# Fitting an antibody to a charged surface on a HicA toxin

How does a binder meet a surface where basic helical side chains lie beside an acidic loop, with nonpolar patches in between? Charged groups give up favorable contacts with water when they are buried, and an interface has to repay that cost. Here the target is a bacterial HicA family toxin from a type II toxin-antitoxin system, and the binder is an antibody Fv.

Target sequence: MTAGYLRNVAFRDALALAAAFGFKVDRIEGSHHILKHEDVAEFLNMQDVRGEAKPYQLRQFLRLVKRYDLRLRDKS

Starting design: VH: EVQLVQSGAEVKKPGASVKVSCKASGYNFLIAFIHWVRQAPGQGLEWIGGIVAKRRRTIYRRKFQGRVTMTADTSTSTVYMELSSLRSEDTAVYYCAREGNLTPAYWGQGTLVTVSS VL: DVQVTQSPSSLSASVGDRVTITCRSSQSLFDGDDPFHLSWYLHKPGKAPQLLIYETSNRASGVPDRFSGSGSGTDFTLTISSLQPEDFATYYCMQDKKDPWTFGQGTKVEIK

Here is the predicted structure of the unmutated complex.
Amino acid sequence: MTAGYLRNVAFRDALALAAAFGFKVDRIEGSHHILKHEDVAEFLNMQDVRGEAKPYQLRQFLRLVKRYDLRLRDKS
Amino acid sequence: EVQLVQSGAEVKKPGASVKVSCKASGYNFLIAFIHWVRQAPGQGLEWIGGIVAKRRRTIYRRKFQGRVTMTADTSTSTVYMELSSLRSEDTAVYYCAREGNLTPAYWGQGTLVTVSS
Amino acid sequence: DVQVTQSPSSLSASVGDRVTITCRSSQSLFDGDDPFHLSWYLHKPGKAPQLLIYETSNRASGVPDRFSGSGSGTDFTLTISSLQPEDFATYYCMQDKKDPWTFGQGTKVEIK
């Protein structure tokens, strides 16, 4: 269901979505934004590829949301 | 480095319970996902379930639902797996494993539990 | 339940041999094009299992490059390019796409 919907996602929107779940940029290495969540042991990598996010990184983000039962943050 | 040290071997009678401990070091205990896996003699590996201490989130394989309880003691950085109503087929080596890259990656040394009549 | 079935169940090999073990899943383990849900373990009696490969083809930290993994949807392989004395063990694949997570039945690699 979601594979086709993850193509052509803007990088800014991917970062905004990750931030809405509580991920924050830990560091930037080239086009790679390394994100950290205070409740997740894993880092999340998001790469800016000509203004778009990579589908597999979006799927990794969704795996983390499911595995750790992450919720949208109201302010944090 | 990540280290998981488990409690010693146990011998139990059918119908009893066993509680195996897994003490963790070298990582953030509160947010790590800890899995439990067992291996009965002559058998392959079998996933039991897992726990994240901070959220008290547990996931149990349906086969064990109602017989297994996983808990955490944050003051000692220790997770526990308790299995009740033991049967001889529960004889196994029980492993805890900490997740890395969303996969069980760092394993304890194992705890032999023997259930004999 | 998703079944993962390994082949062969056992094999005999000599140091230096190329060894290939296969794992077949009853359902696709991909998320779209992403090979997330298949891993490989090495296990010796009396020792903890050791993660070798995660997400089909990524070597875990400290795993020698003679170990490699590949796969497509339902068919996955672990290859040891040149078997070493420490590689005699039982190997397991594991799927983590569907609850319950399941291991293959194991492949015992024995010295010839």
């Amino acid at each position: 269901m979601t594979a086709g919907y993850l193509r052509n996602v803007a990088f800014r929107d991917a970062l905004a979505l990750a931030a809405a779940f509580g991920f924050k940029v830990d560091r930037i290495e080239g086009s790679h934004h390394i994100l950290k969540h205070e409740d997740v042991a894993e880092f999340l990598n998001m790469q800016d590829v000509r203004g778009e996010a990579k589908p597999y990184q979006l799927r990794q983000f969704l795996r983390l949301v499911k595995r750790y039962d992450l919720r949208l943050r109201d302010k944090s | 480095e990540v280290q998981l040290v488990q409690s010693g071997a146990e011998v139990k009678k059918p119908g009893a319970s066993v509680k195996v401990s897994c003490k963790a070091s070298g990582y953030n205990f509160l947010i790590a996902f800890i899995h439990w896996v067992r291996q009965a003699p002559g058998q392959g590996l079998e996933w039991i379930g897992g726990i994240v201490a901070k959220r008290r989130r547990t996931i149990y394989r349906r086969k064990f639902q109602g017989r297994v309880t996983m808990t955490a003691d944050t003051s000692t950085s220790t997770v526990y797996m308790e299995l009740s109503s033991l049967r001889s087929e529960d004889t196994a080596v029980y492993y805890c494993a900490r997740e890395g890259n969303l996969t069980p990656a760092y394993w304890g040394q194992g705890t032999l539990v023997t259930v004999s009549s | 339940d998703v079944q993962v079935t390994q082949s062969p169940s056992s094999l005999s090999a000599s140091v230096g041999d190329r060894v290939t073990i296969t794992c077949r899943s009853s359902q696709s383990l991909f998320d779209g094009d992403d090979p997330f849900h298949l891993s490989w373990y090495l296990h010796k009696p009396g020792k903890a299992p050791q993660l070798l490969i995660y997400e089909t083809s990524n070597r875990a930290s400290g795993v020698p490059d003679r170990f490699s993994g590949s796969g497509s949807g339902t068919d996955f392989t672990l290859t040891i390019s040149s078997l070493q004395p420490e590689d005699f063990a039982t190997y397991y694949c594991m799927q983590d796409k569907k609850d319950p997570w399941t291991f293959g039945q194991g492949t015992k690699v024995e010295i010839k």

All structures and binding effects here are computational predictions, not experimental measurements. Numbering is sequential along each chain. Binder residues are labeled heavy or light, and unlabeled residues belong to the target. Each mutant is built on, and compared with, the baseline, the best design so far.

## Heavy R57K and light D31Q

Heavy R57 hydrogen-bonds to the R67 backbone and lies against Y68 and D69, while light D31 grazes R59 and R63. For predicted binding, changing them to lysine and glutamine is inconsequential, so the baseline stays. The lysine makes only glancing contact, and the glutamine rests on R59. New hydrogen bonds from heavy I31 and heavy R55 may offset the lost contacts.

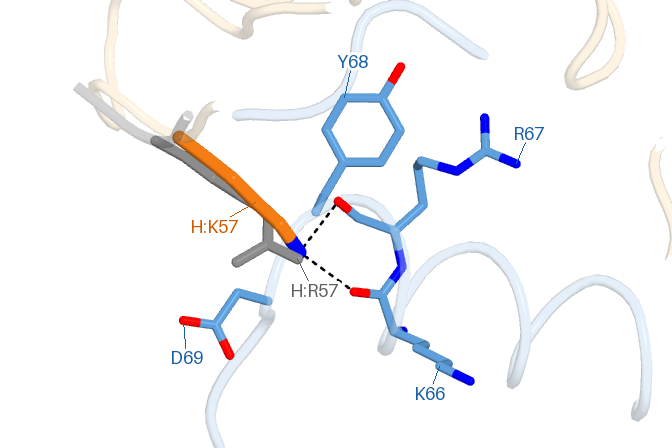
Heavy R57K beside K66, R67, Y68 and D69, with the old side chain gray, the new one orange and target residues blue. Each close-up shows one of several predicted models, with close polar atoms joined by dashes; some don't hold up in repeat predictions, and the text doesn't count them.

## Heavy R57Q and light D31Y

The same two residues, one against R67 to D69 and the other near R59, now become glutamine and tyrosine. Predicted binding after these changes: greatly reduced. No reliable bound arrangement emerges, so contacts cannot tell us which change matters.

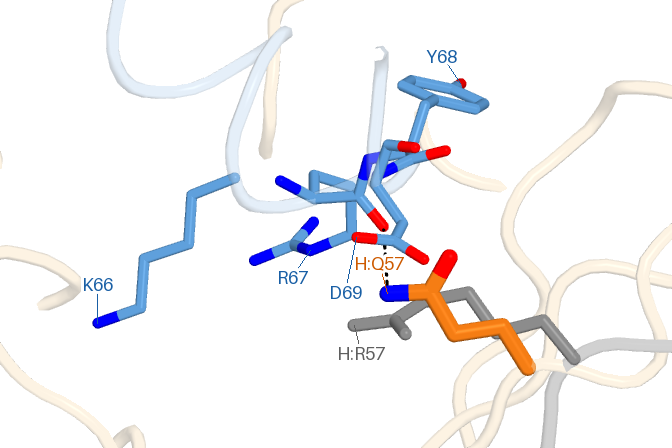
Heavy R57Q with target K66, R67, Y68 and D69.

## Heavy R55Y and light D31L

Heavy R55, salt-bridged to D39, becomes tyrosine, and light D31, near R59 and R63, becomes leucine. Of baseline and mutant, the better predicted binder is the baseline, by far. The mutant cannot be placed with confidence. Each change removes a charge that complements the nearby target surface, which may explain the loss.

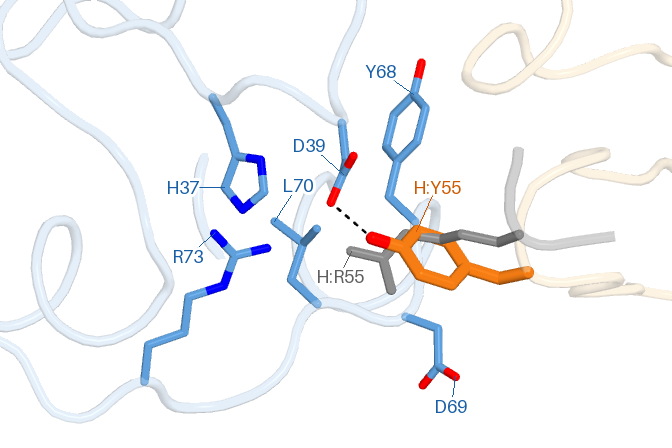
Heavy R55Y with target residues including D39, Y68 and D69.

## Heavy R55K and heavy E99R

Heavy R55 pairs with D39, and heavy E99 pairs with R67 despite sitting near the acidic E42. For predicted binding, substituting lysine and arginine is very harmful. The complex is too uncertain to inspect. Lysine conserves its position's charge, so the reversal facing R67 is the likelier cause, though it is not tested alone.

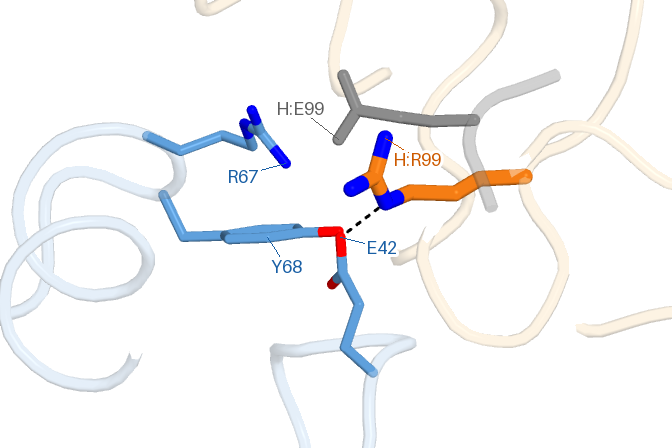
Heavy E99R with target E42, R67 and Y68.

## Heavy G100Q and light H37Y

Heavy G100, just brushing E42, becomes glutamine, and light H37, resting on R63, becomes tyrosine. Predicted binding after these changes: improved. This mutant becomes the baseline.

Both new residues keep the old contacts, while light D96 gains a salt bridge to R67. The benefit may therefore be indirect, with the loops settling so that an existing acid reaches a partner.

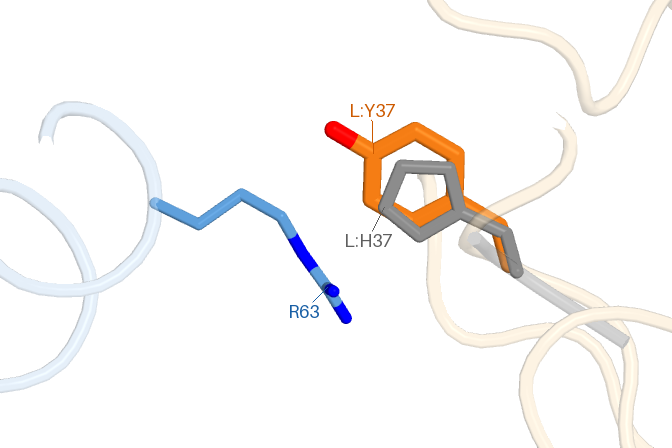
Light H37Y beside target R63.

## Heavy R57T and light F36A

Heavy R57 now hydrogen-bonds to the Y68 backbone and pairs with D69, and light F36 covers Y56, R59, Q60 and R63. They shrink to threonine and alanine. Of the two designs, neither is the better predicted binder, and the baseline stays.

Threonine still touches D69, while alanine has no lasting contact. Heavy I31, heavy F33 and heavy R55 gain hydrogen bonds, which may compensate. Neither large side chain seems indispensable here.

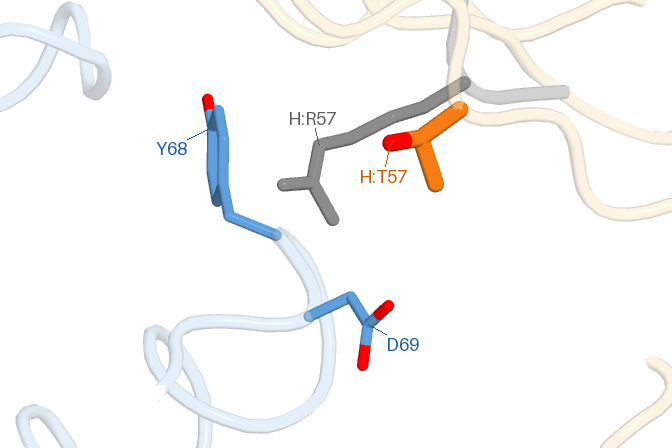
Heavy R57T with target Y68 and D69.

## Heavy R57H and heavy L102K

Heavy R57 contacts Y68 and D69, and heavy L102 nestles against R63, L64 and R67. For predicted binding, changing them to histidine and lysine is harmful. Histidine bonds to the K66 backbone, but lysine leaves the leucine's patch for Q60, and light F36 loses helix contacts. A positive charge plausibly sits poorly between two target arginines.

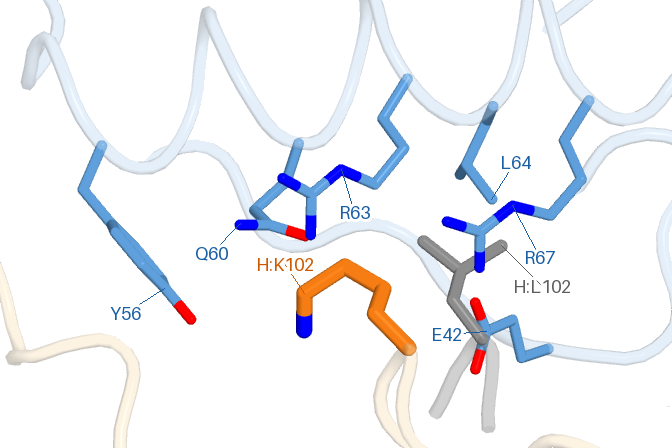
Heavy L102K with target residues including Q60, R63, L64 and R67.

## Heavy I31D and light D34F

Heavy I31, lying along D39, V40 and A41, becomes aspartate. Light D34, touching Y56 and paired with R59, becomes phenylalanine. Predicted binding after these changes: reduced.

The antibody shifts, so that aspartate pairs with R27 and phenylalanine meets Y5, L6 and L62. These contacts look reasonable but apparently fail to repay those lost, including heavy F33 on R67.

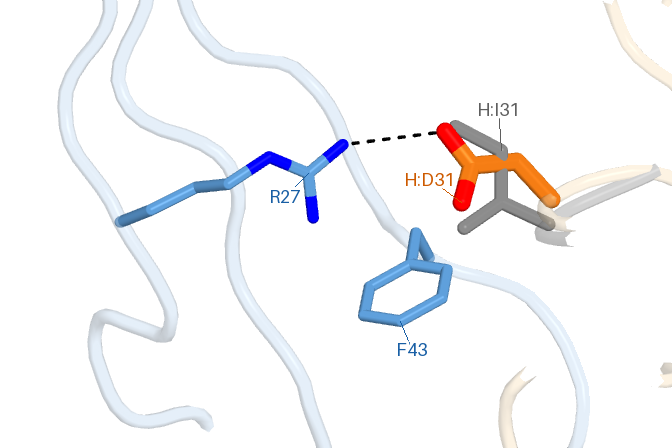
Heavy I31D with target R27 and F43, the old binder laid onto the new pose.

## Heavy E99W and heavy L102D

Heavy E99, the salt-bridge partner of R67, becomes tryptophan, and heavy L102, against R63, L64 and R67, becomes aspartate. The better predicted binder of the two is the baseline, by a wide margin. No trustworthy complex is obtained. Losing an ion pair while placing a charge beside nonpolar L64 could be costly on both counts.

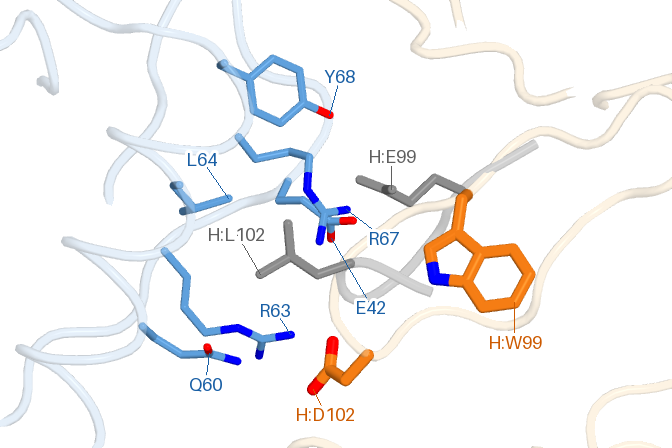
Heavy L102D and heavy E99W laid onto the baseline's pose, near target E42, R63, L64 and R67.

## Light D31E and light W101E

Light D31 rests against R59, and light W101 against R67. For predicted binding, changing both to glutamate is beneficial, and both are carried forward.

Each glutamate forms a salt bridge with its neighboring arginine. An extra methylene probably gives light E31 the necessary reach, while light E101 replaces aromatic contact with charge pairing. Their separate contributions are unknown.

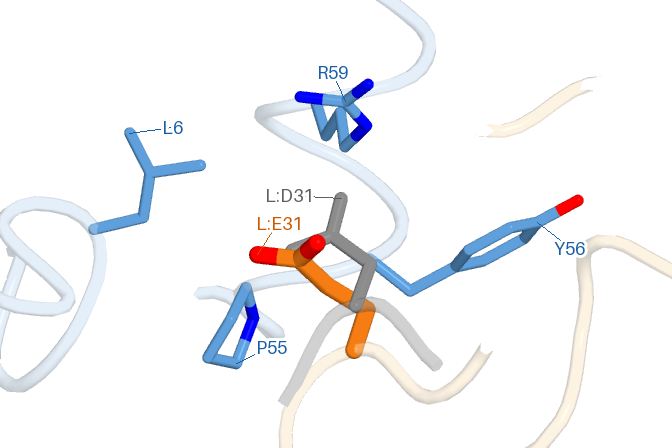
Light D31E with target L6, P55, Y56 and R59, the old binder laid onto the new pose.

## Heavy I31F and light D96W

Heavy I31, along D39 to A41, becomes phenylalanine, and light D96, now paired with R63, becomes tryptophan. Computed binding after these changes: reduced. The rings extend contact to E38 and Y56, respectively, but light position 96 loses its salt bridge and heavy K54 loses D39. Added surface and a new bridge from light D99 to R63 seem insufficient compensation.

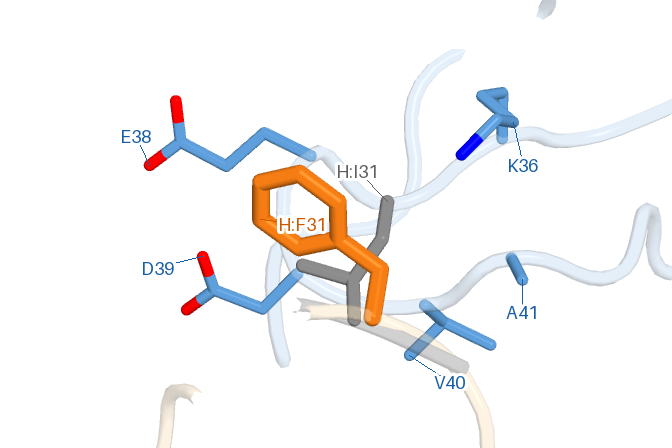
Heavy I31F with target K36 and E38 to A41.

## Heavy F33Y and light F36I

Heavy F33 lies against R67, with its backbone hydrogen-bonded to Y68, and light F36 touches Y56. They become tyrosine and isoleucine. Of the two designs, the baseline is much the better predicted binder.

Tyrosine keeps R67 but loses the Y68 bond, and isoleucine makes no persistent contact. Since an earlier mutant tolerates alanine at light position 36, suspicion falls on the added hydroxyl, although a branched isoleucine could also disturb its loop.

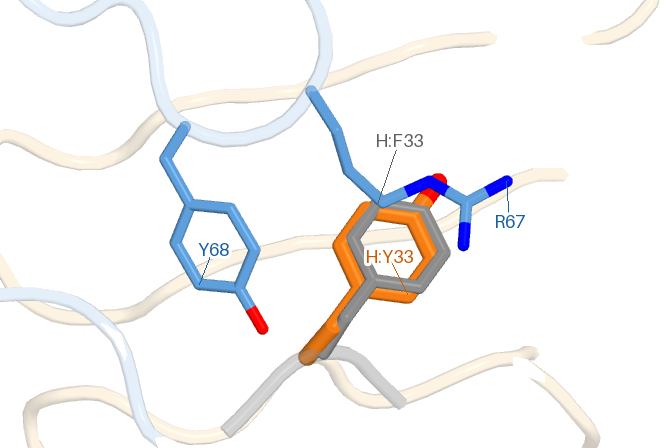
Heavy F33Y with target R67 and Y68.

## Heavy L102H and light E55Y

Heavy L102 touches Q60, R63, L64 and R67, and light E55 hydrogen-bonds to Y56. For predicted binding, changing them to histidine and tyrosine is beneficial, giving a new baseline.

Histidine both touches and hydrogen-bonds to R63, while tyrosine only skims Q60. Heavy R55 also settles against D39, Y68 and L70. A neutral histidine can accept a hydrogen bond from arginine, which lysine cannot, and it avoids the full charge of aspartate. That may suit this spot, though either change could supply the gain.

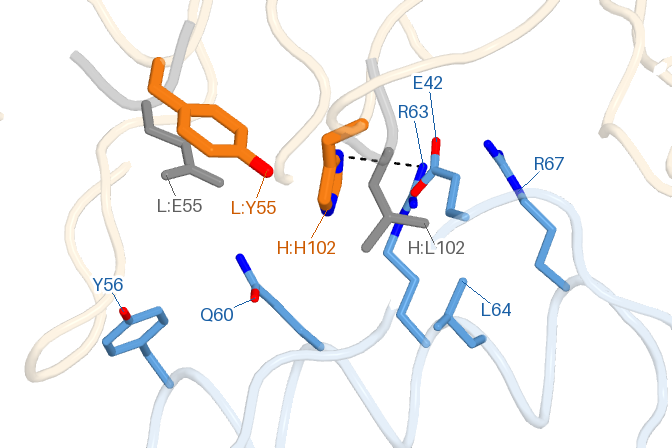
Heavy L102H and light E55Y with target residues including Y56, Q60 and R63.

## Heavy I31E and heavy F33E

Heavy I31, on D39 to A41, and heavy F33, on R67, both become glutamate. Predicted binding after these changes: sharply reduced. The mutant's placement is unresolved. One acid would face D39 and the other replaces an aromatic surface, so repulsion and lost packing are both plausible.

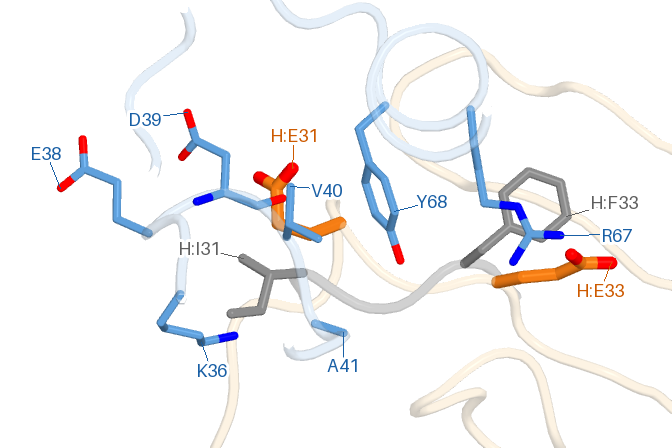
Heavy I31E and heavy F33E with target residues including D39, V40, A41 and R67.

## Heavy R57Q and light P35R

Heavy R57, bonded to the K66 and R67 backbones, becomes glutamine, and light P35, against Y56, becomes arginine. The better predicted binder is the baseline, by a long way.

Glutamine keeps the K66 bond and arginine still meets Y56, but heavy R55 loses contacts with D39 and Y68. Replacing proline may loosen the light loop while adding positive charge near a basic helix. Glutamine is also suspect, since both mutants carrying it at heavy position 57 fare badly.

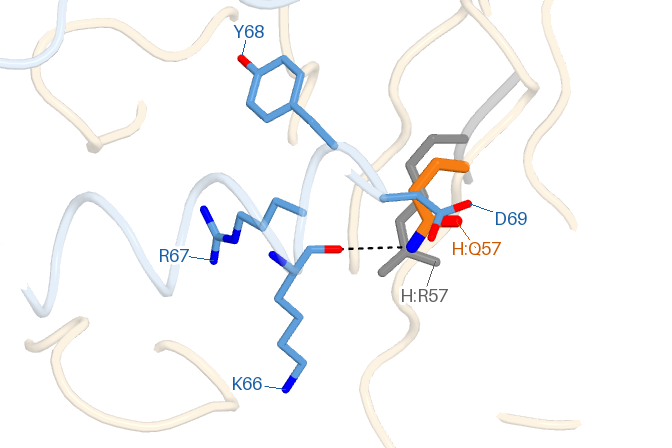
Heavy R57Q beside target K66 to D69.

## Heavy E99R and light E31F

Heavy E99 now bridges both R63 and R67, and light E31 touches R59. For predicted binding, substituting arginine and phenylalanine is severely harmful. The ring finds A3, L6, P55 and R59, but the new arginine sits close to R63 and R67. Attraction probably turns into repulsion, consistent with the earlier mutant carrying this reversal.

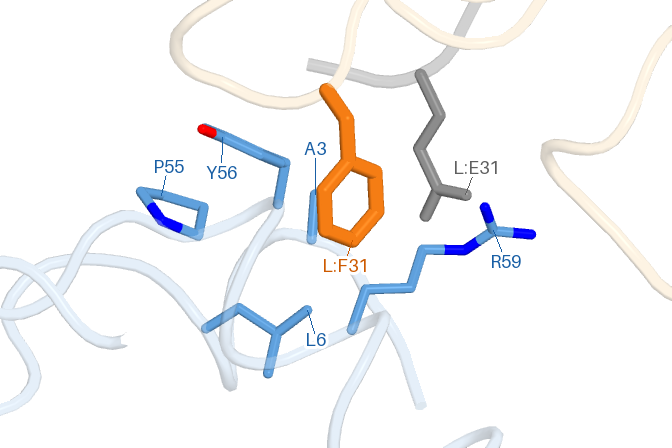
Light E31F with target A3, L6, P55, Y56 and R59.

## Heavy F33R and light D96R

Heavy F33, against R67, and light D96, paired with R63, both become arginine. Predicted binding after these changes: greatly reduced. There is no dependable structure to read, but repulsion from the two target arginines is a natural explanation.

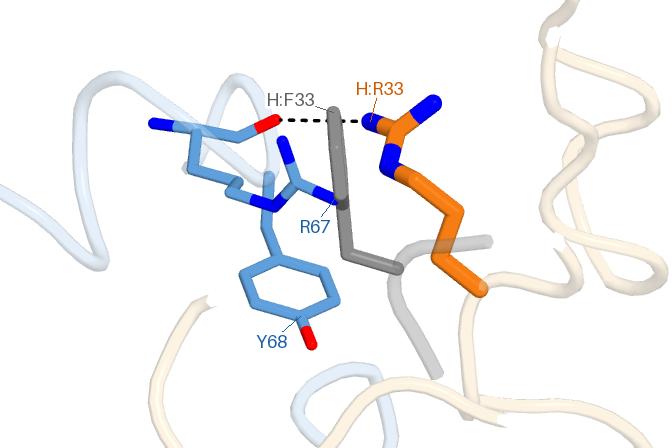
Heavy F33R with target R67 and Y68.

## Heavy I31Y and light P35Y

Heavy I31, along D39 to A41, and light P35, on Y56, both become tyrosine. Of the two designs, the baseline is by far the better predicted binder. Heavy Y31 keeps the loop contacts, but light Y35 has no stable partner. Heavy K54 loses D39, as it does in the mutant with heavy F31, suggesting that a ring here disturbs the neighboring salt bridge.

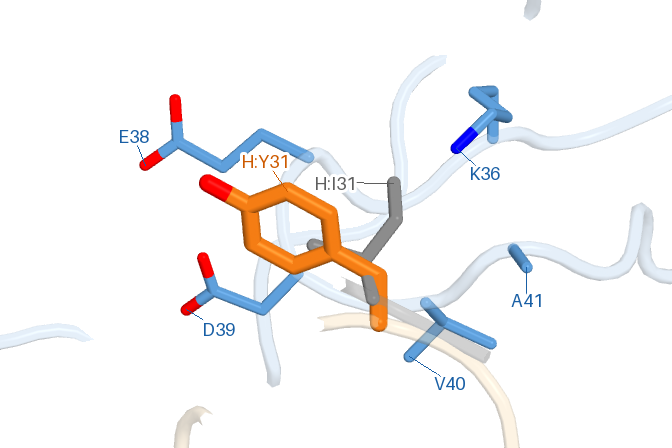
Heavy I31Y with target K36 and E38 to A41.

## What the target asks of a binder

The best design overall is the mutant that adds heavy L102H and light E55Y to heavy G100Q, light H37Y, light D31E and light W101E. It is predicted to bind far better than the start, and its interface is modeled with confidence.

Final design: VH: EVQLVQSGAEVKKPGASVKVSCKASGYNFLIAFIHWVRQAPGQGLEWIGGIVAKRRRTIYRRKFQGRVTMTADTSTSTVYMELSSLRSEDTAVYYCAREQNHTPAYWGQGTLVTVSS VL: DVQVTQSPSSLSASVGDRVTITCRSSQSLFEGDDPFYLSWYLHKPGKAPQLLIYYTSNRASGVPDRFSGSGSGTDFTLTISSLQPEDFATYYCMQDKKDPETFGQGTKVEIK

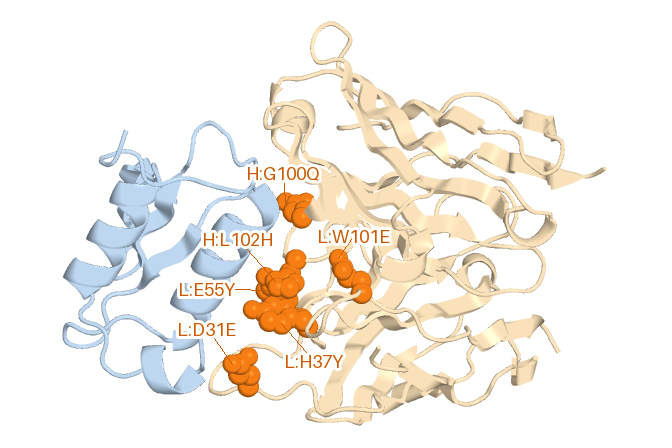
The final complex, with the target pale blue, the binder pale orange and side chains that differ from the start as orange spheres.

Because the changes come in pairs, preferences at single positions remain inferences. Above all, the predictions favor acids facing the helical arginines: light D33 and light D34 pair with R59, with light E31 alongside, light D96 pairs with R63, light E101 with R67, and heavy E99 with both R63 and R67. At the acidic loop they favor the opposite charge, with heavy K54 and heavy R55 on D39.

Between these groups, they favor particular shapes: aliphatic heavy I31 along D39 to A41, the plain ring of heavy F33 on R67, light P35 on Y56, and hydrogen-bonding rings at heavy H102 and light Y37. Heavy position 57 and light position 36 accept some replacements, though not all.

The predictions argue against new positive charges facing the helix, rings or acids at heavy position 31, and bulky nonpolar residues in place of the acids that meet the arginines. On this surface they favor matched charge and close fit over simply touching more of the target.